Interviewer: The target is an Immunity protein 35 domain-containing protein from Gammaproteobacteria: MSMNLVEAEKIVLSELAKPSISNGIEVGLLTDETIEKDWGWVFFYQSIDFIKSGDFLDMLGGNAPIMINKRTGELIHTGTAYEVNYYIKEYEGSL

The starting antibody Fv is: VH: QVQLVQSGAEVKKPGASVKVSCKAFGYSYTNMLIHWVRQAPGQGLEWVGWIDPLTGRTNYAQKFQGRVTMTRDTSISTAYMELSRLRSDDTAVYYCARLDTDIKVFDIWGQGTMVTVSS VL: DIQMTQSPSSVSASVGDRVTIACRASESVNNYFNWYQQRPGKAPQLLIYAISNLYSGVPSRFSGSGSGTDFTLTINSLQPEDFATYYCQQSSKKKPTFGGGTKLEIK

In silico complex, binder last:
Amino acid sequence: MSMNLVEAEKIVLSELAKPSISNGIEVGLLTDETIEKDWGWVFFYQSIDFIKSGDFLDMLGGNAPIMINKRTGELIHTGTAYEVNYYIKEYEGSL
Amino acid sequence: QVQLVQSGAEVKKPGASVKVSCKAFGYSYTNMLIHWVRQAPGQGLEWVGWIDPLTGRTNYAQKFQGRVTMTRDTSISTAYMELSRLRSDDTAVYYCARLDTDIKVFDIWGQGTMVTVSS
Amino acid sequence: DIQMTQSPSSVSASVGDRVTIACRASESVNNYFNWYQQRPGKAPQLLIYAISNLYSGVPSRFSGSGSGTDFTLTINSLQPEDFATYYCQQSSKKKPTFGGGTKLEIK
Repeated sequence: MSMNLVEAEKIVLSELAKPSISNGIEVGLLTDETIEKDWGWVFFYQSIDFIKSGDFLDMLGGNAPIMINKRTGELIHTGTAYEVNYYIKEYEGSL
Repeated sequence: QVQLVQSGAEVKKPGASVKVSCKAFGYSYTNMLIHWVRQAPGQGLEWVGWIDPLTGRTNYAQKFQGRVTMTRDTSISTAYMELSRLRSDDTAVYYCARLDTDIKVFDIWGQGTMVTVSS
Repeated sequence: DIQMTQSPSSVSASVGDRVTIACRASESVNNYFNWYQQRPGKAPQLLIYAISNLYSGVPSRFSGSGSGTDFTLTINSLQPEDFATYYCQQSSKKKPTFGGGTKLEIK
């Protein structure tokens, strides 16, 4: 039995709440941008302040997408050096 | 190498529209805003607006509200600025520029696109 | 919107001179205050960010200072490549604004 989207979102939000990840900045998921794959999801996020305000001074940098494998529960951090599709293809190649 | 490459020069008549493209290379295109700034001949820099390439969210300077539309195609890392109902005082070089998310500056600029509006 | 007023609009100087360019904001601006250099026929390039920090690759003859509403760019010992137009720019509000520019010309 694989996890559902709501469960995956909670896992990602819990990871993002860690001080080493968030630096104390509150973040929210950009749920309209979530990519669904046969194996799981790719989640995007941004500071709550930017989501609400639209003020680019509030934008969080270094906010690399996070992937969840729905069958294994594996959480995978990506990067910001390349487009998200690069990281997706790298992960898919390891499956 | 990080760079922004814009479409070529345009000559338009008053009342027409123009669409300028800005293709990004060498970085994660969806993580940084693209701003548009224009410069009329012999004049200073004037901010037009920005687009968030990830979400498509936009913010336009009030002067251009209702005449400008900014869009993007993330599959080809390209942002677009379309300006409608052109008039002669829209003649300018139009630049796209990346906002560096960490220090909030325009660190990378396109080469500029000259748009000439004349009858 | 915050209006940015640069002075002088142009200045003539010789290689080796020291030049100071002023920028005044219509209201107080925090640390999001920057300077750009634009050479003829080229796009602007970031020179100084957060009032006084030199961007990567910018020579140490450039310096920025100021606070509140009054800011300056100083160029020590002008070089031939420094003859350009300089723009101040603020990002303290949601909408960035630029100064009118200062053209630095060979005397």

Designer: Every structure and outcome here is a computed view of the interface, not a laboratory measurement.

Interviewer: With each chain numbered sequentially, VL K94 hydrogen-bonds to the backbone of target S53 and rests against D55. What does K to R at position 94 do to binding?

Designer: Predicted binding is about unchanged. Arginine keeps both contacts, probably because it too is long and positively charged. The starting design remains the current lead.

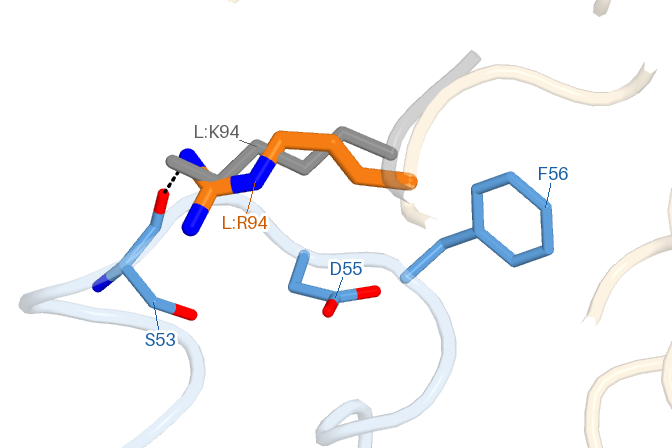
VL K to R at position 94, with the old side chain gray, the new one orange, and target S53, D55 and F56 blue. Each close-up shows one of several predicted models, with close polar atoms joined by dashes; the text follows the consensus of the predictions, so the two can differ.

Interviewer: VH L54 lies against target E33 and F44. What's the outcome of L to N at position 54?

Designer: A large predicted reduction in binding. The variant cannot be placed reliably, but a polar amide is probably a poor partner for the F44 ring.

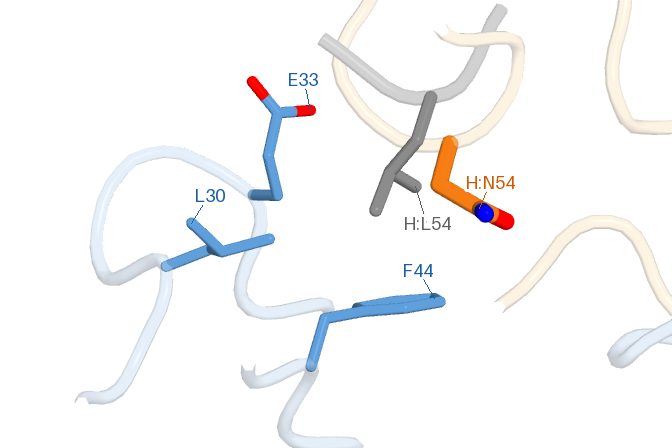
VH L to N at position 54, beside target L30, E33 and F44.

Interviewer: VH Y27 grazes target A81 and E83, while VH T55 meets target E33. How do you rate Y to N at position 27 with T to I at position 55?

Designer: Strongly negative for affinity, most likely. No dependable pose emerges, and neither mutation can be blamed alone.

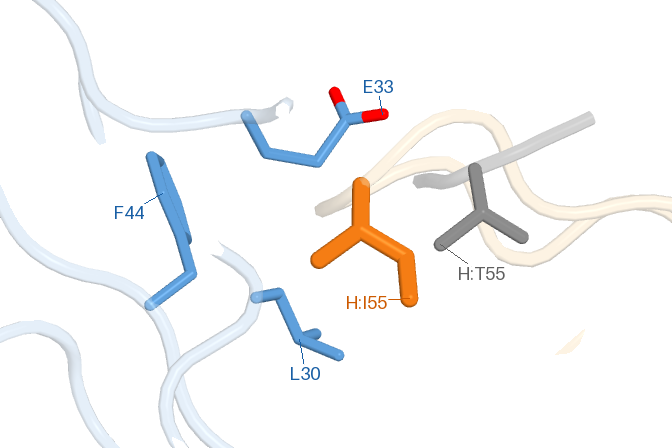
VH T to I at position 55, near target L30, E33 and F44.

Interviewer: VH L99 contacts target F56, and VL K94 contacts target S53 and D55. Does L to W at VH position 99, with K to N at VL position 94, reduce affinity?

Designer: Yes, it is predicted to. The new contacts are uncertain. Tryptophan might crowd F56, or asparagine might fall short of S53 and D55.

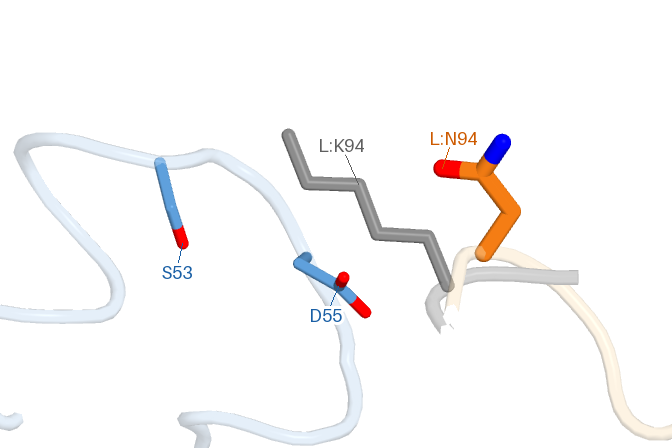
VL K to N at position 94, with target S53 and D55.

Interviewer: The backbone of VH Y29 hydrogen-bonds to target E83. Does Y to F at position 29 lose or gain affinity?

Designer: It gains predicted affinity and becomes the current lead. The backbone bond persists, VH S28 and T30 add hydrogen bonds to E83, and VH N31 adds one to the backbone of target T80. VH S28 loses its packing against T80, as does VH L54 against target E33. Removing the hydroxyl may let CDR-H1 settle differently.

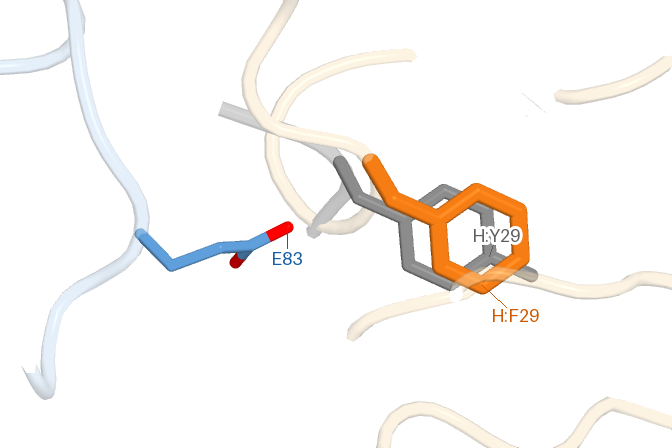
VH Y to F at position 29, beside target E83.

Interviewer: VH N31 now bonds to the target's T80 backbone, while VH I103 has no stable target contact. What follows from N to M at position 31 with I to L at position 103?

Designer: Modelled binding becomes stronger, and both mutations join the current lead. M31 nestles against target F44, P65 and T80, while L103 still lacks a steady partner. VH L54 regains target E33, and VH S77 replaces S28 and T30 in bonding to target E83. Methionine plausibly suits this largely nonpolar patch, though either mutation could be responsible.

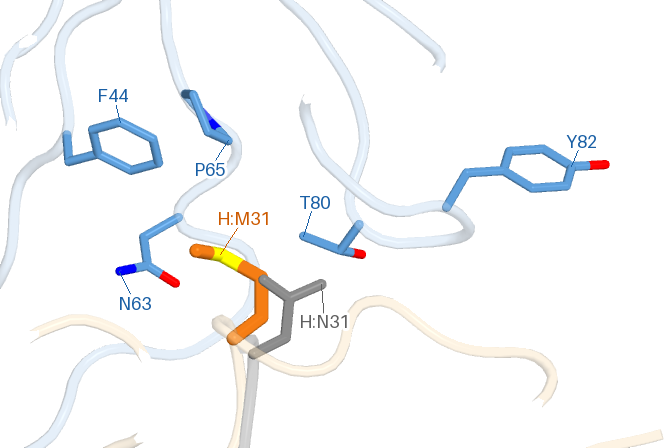
VH N to M at position 31, among target F44, N63, P65, T80 and Y82.

Interviewer: With VH L54 against target E33 and F44, what's the outcome of L to Y at position 54?

Designer: A large reduction in predicted binding, with no trustworthy pose. The ring may be too bulky for a space that fits leucine.

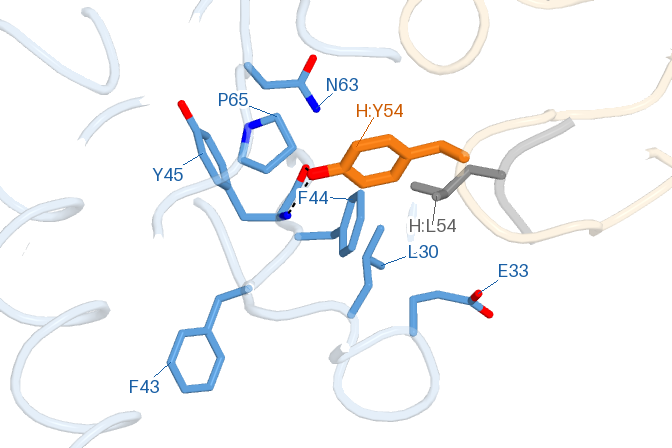
VH L to Y at position 54, with target residues including E33 and F44.

Interviewer: VH Y27 only brushes target A81 and E83. How do you rate Y to R at position 27?

Designer: Strongly negative, by prediction. Arginine lies against A81, but VH R57 loses its bond to the target's I51 backbone, and VH T101 and K104 lose target G61 and F56, respectively. Tyrosine may support a loop shape that aligns the wider interface.

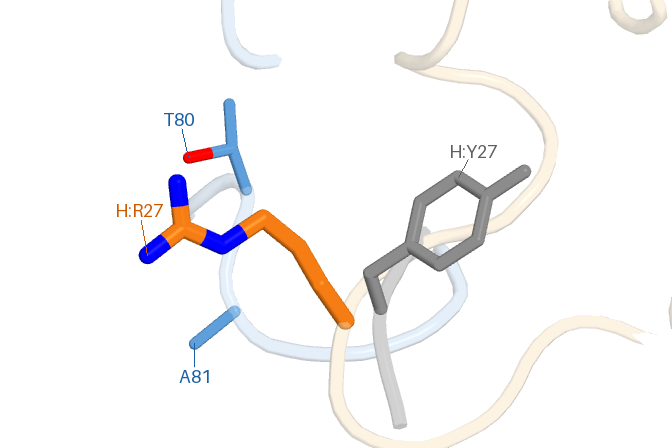
VH Y to R at position 27, near target T80 and A81.

Interviewer: VH W50 sits against target F50 and F56. Does W to T at position 50 reduce affinity?

Designer: Yes, expected affinity falls sharply. The pose is unresolved, but little threonine probably cannot cover two aromatic rings as tryptophan does.

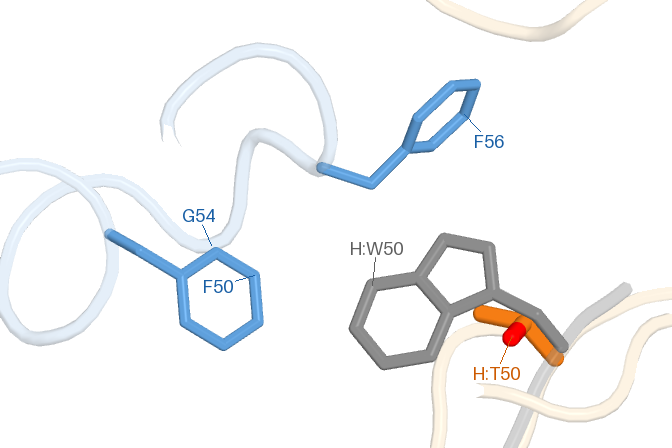
VH W to T at position 50, overlaid on the earlier pose with target F50, G54 and F56.

Interviewer: VH K104 touches target F56 and L57 and bonds to the M59 backbone; VL P96 also touches F56. Does K to Y at VH position 104, with P to M at VL position 96, lose or gain affinity?

Designer: It loses heavily in the prediction and has no reliable placement. Losing lysine's hydrogen bond or crowding F56 could be the cause.

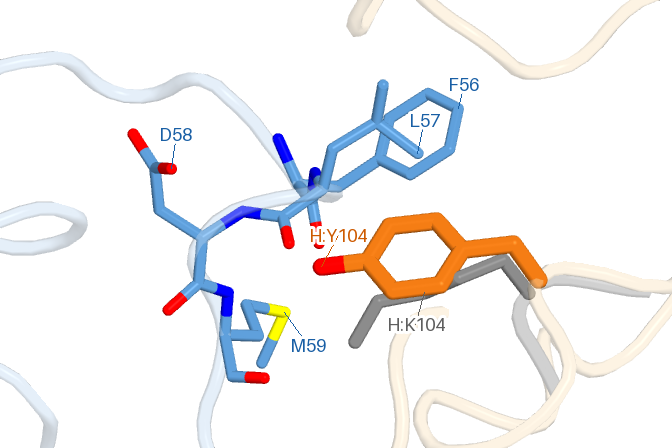
VH K to Y at position 104, overlaid on the earlier pose with target F56, L57, D58 and M59.

Interviewer: VH T30 skims target E83, and VH L54 contacts target E33 and F44. What does T to N at position 30 do alongside L to N at position 54?

Designer: Predicted binding becomes much weaker, and the contacts are unclear. N54 fares similarly alone in the starting design, so losing leucine may be explanation enough.

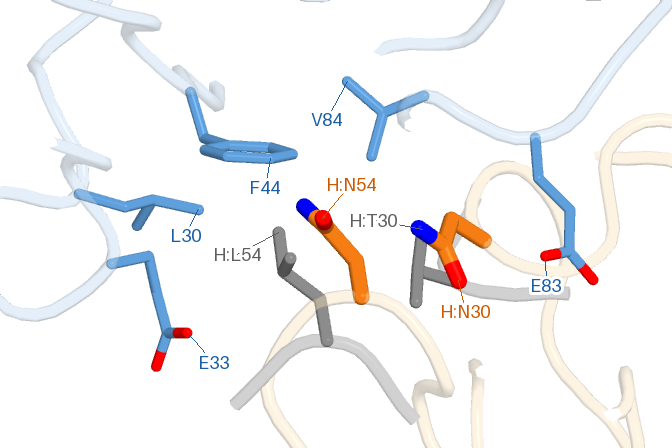
VH T to N at position 30 and L to N at position 54, with target L30, E33, F44, E83 and V84.

Interviewer: VH M31 meets target F44, P65 and T80, and VH T55 meets target E33. What's the outcome of M to L at position 31 with T to I at position 55?

Designer: A reduction in computed affinity. I55 keeps E33, but L31 retains only T80. Branched leucine may lack reach, or isoleucine may suit the acidic neighbor less than threonine does.

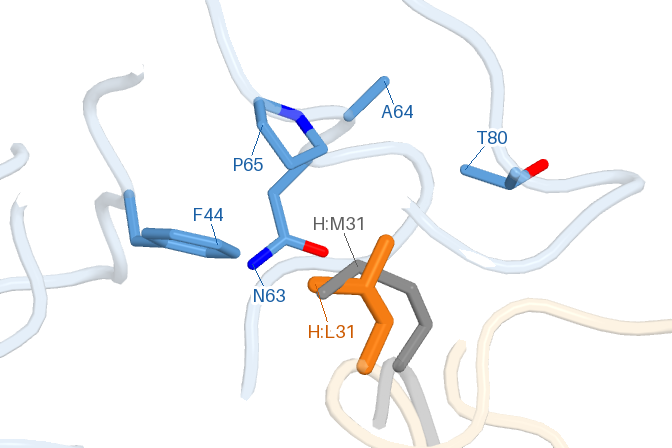
VH M to L at position 31, among target F44, N63, A64, P65 and T80.

Interviewer: VL Y32 leans on target L57. How do you rate Y to R at position 32?

Designer: Very negative, most likely. Arginine scarcely contacts L57, suggesting that this leucine needs a broad, nonpolar face opposite it.

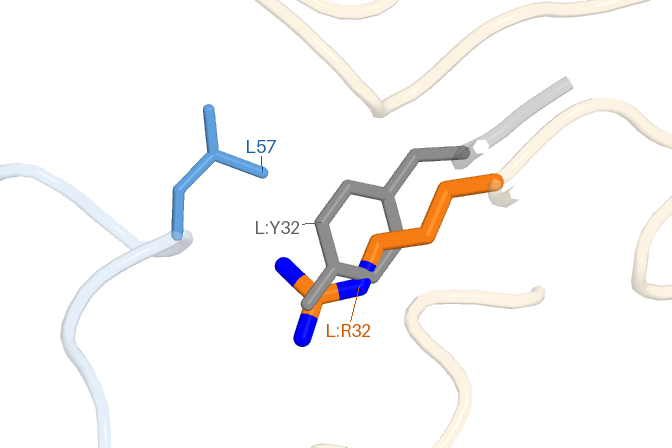
VL Y to R at position 32, beside target L57.

Interviewer: VH T55 contacts target E33, and VH D102 grazes target G61. Does T to K at position 55, with D to S at position 102, reduce affinity?

Designer: Yes, the predicted drop is large. K55 still touches E33, and S102 brushes target G61 and G62. VH W50, R57 and T101 lose their contacts with target F50, I51 and G61, respectively. The pair may shift the fit, outweighing any attraction between lysine and E33.

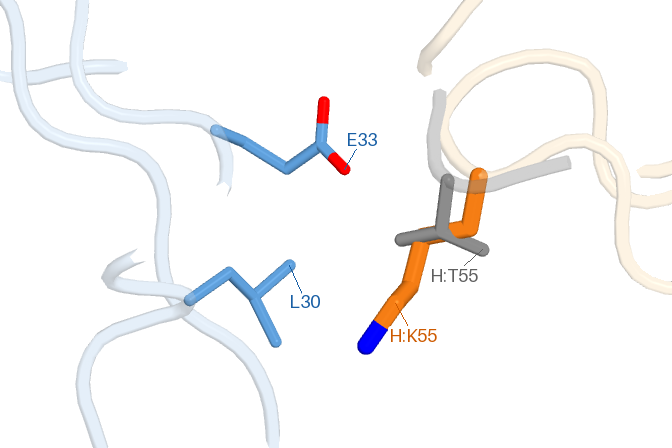
VH T to K at position 55, near target L30 and E33.

Interviewer: VH F106 makes no lasting target contact. Does F to M at position 106 lose or gain affinity?

Designer: It gains modelled affinity and becomes the current lead. Methionine has no steady contact either, but VL S91 picks up target L57, while VH S77 loses its bond to target E83. An indirect adjustment between VH and VL is possible, though the contacts don't establish why it helps.

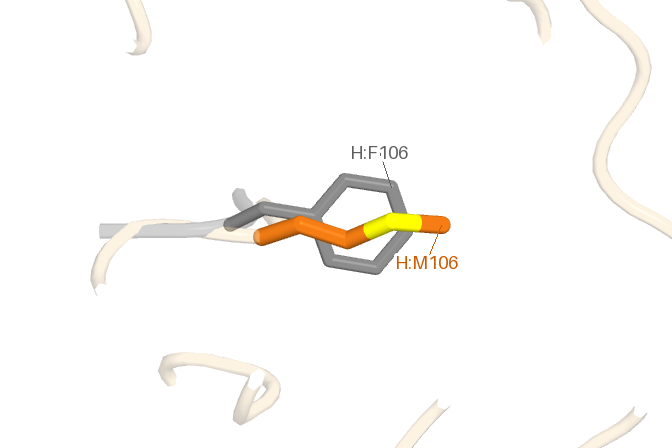
VH F to M at position 106, with no target residue close enough to show.

Interviewer: VL P96 rests against target F56. What does P to L at position 96 do?

Designer: Predicted binding hardly changes, so proline stays. Leucine keeps F56, VH W50 gains it, and VL K94 gains target G54, while VL S91 loses target L57. Either nonpolar side chain seems adequate.

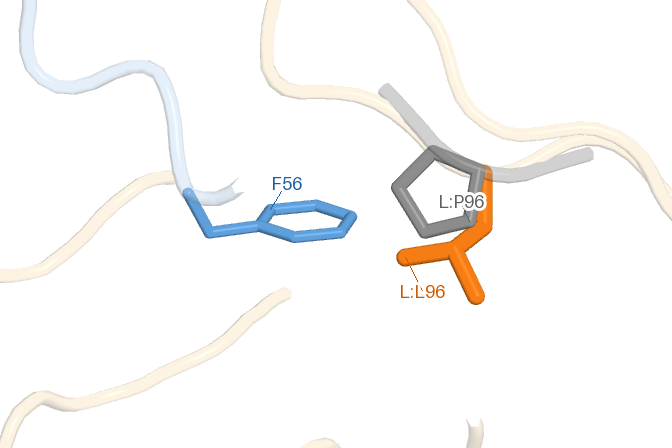
VL P to L at position 96, beside target F56.

Interviewer: In the current lead, VH M31 lies against target T80. What's the outcome of M to Q at position 31?

Designer: No meaningful shift is predicted, and methionine stays. Glutamine also contacts T80, suggesting that length and flexibility matter more here than being nonpolar.

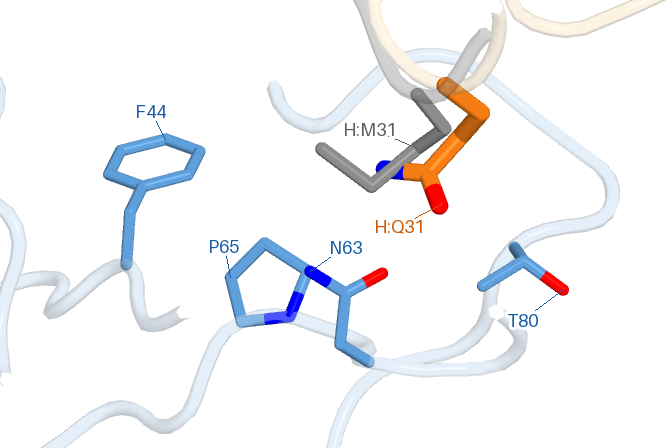
VH M to Q at position 31, among target F44, N63, P65 and T80.

Interviewer: Which design ranks best overall?

Designer: The one carrying VH F29, M31, L103 and M106. It ranks far above the start, with a confidently predicted interface: VH: QVQLVQSGAEVKKPGASVKVSCKAFGYSFTMMLIHWVRQAPGQGLEWVGWIDPLTGRTNYAQKFQGRVTMTRDTSISTAYMELSRLRSDDTAVYYCARLDTDLKVMDIWGQGTMVTVSS VL: DIQMTQSPSSVSASVGDRVTIACRASESVNNYFNWYQQRPGKAPQLLIYAISNLYSGVPSRFSGSGSGTDFTLTINSLQPEDFATYYCQQSSKKKPTFGGGTKLEIK

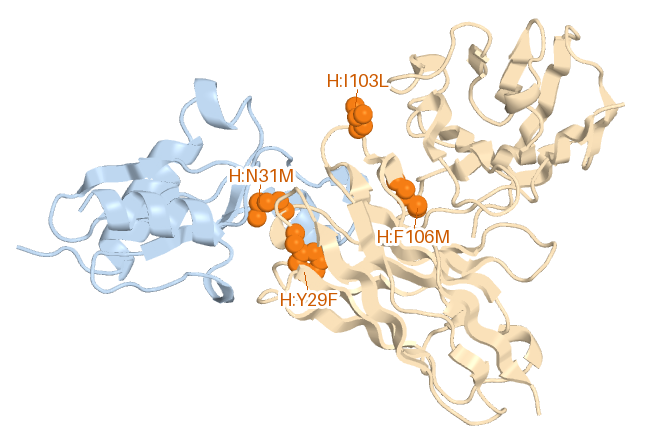
The final complex, with the target pale blue, the binder pale orange, and side chains that differ from the start as orange spheres.

Interviewer: What does this target want from a binder?

Designer: The predictions favor a largely nonpolar cradle for target F56, formed by VH L33, H35 and L99 with VL S91 and P96. Around it, they favor aromatic faces at VH 50 and VL 32 for target F50 and L57, and leucine at VH 54 for target F44. Long, basic side chains at VH 57, VH 104 and VL 94 bond to the target's backbone.

CDR-H1, which meets target T80, Y82 and E83, does best with tyrosine at 27, phenylalanine at 29 and probably a long, unbranched residue at 31. Methionine is preferred at VH 106 despite lacking a steady contact. The predictions argue against asparagine or tyrosine at VH 54, shrinking VH W50 to threonine, and arginine at VH 27 or VL 32.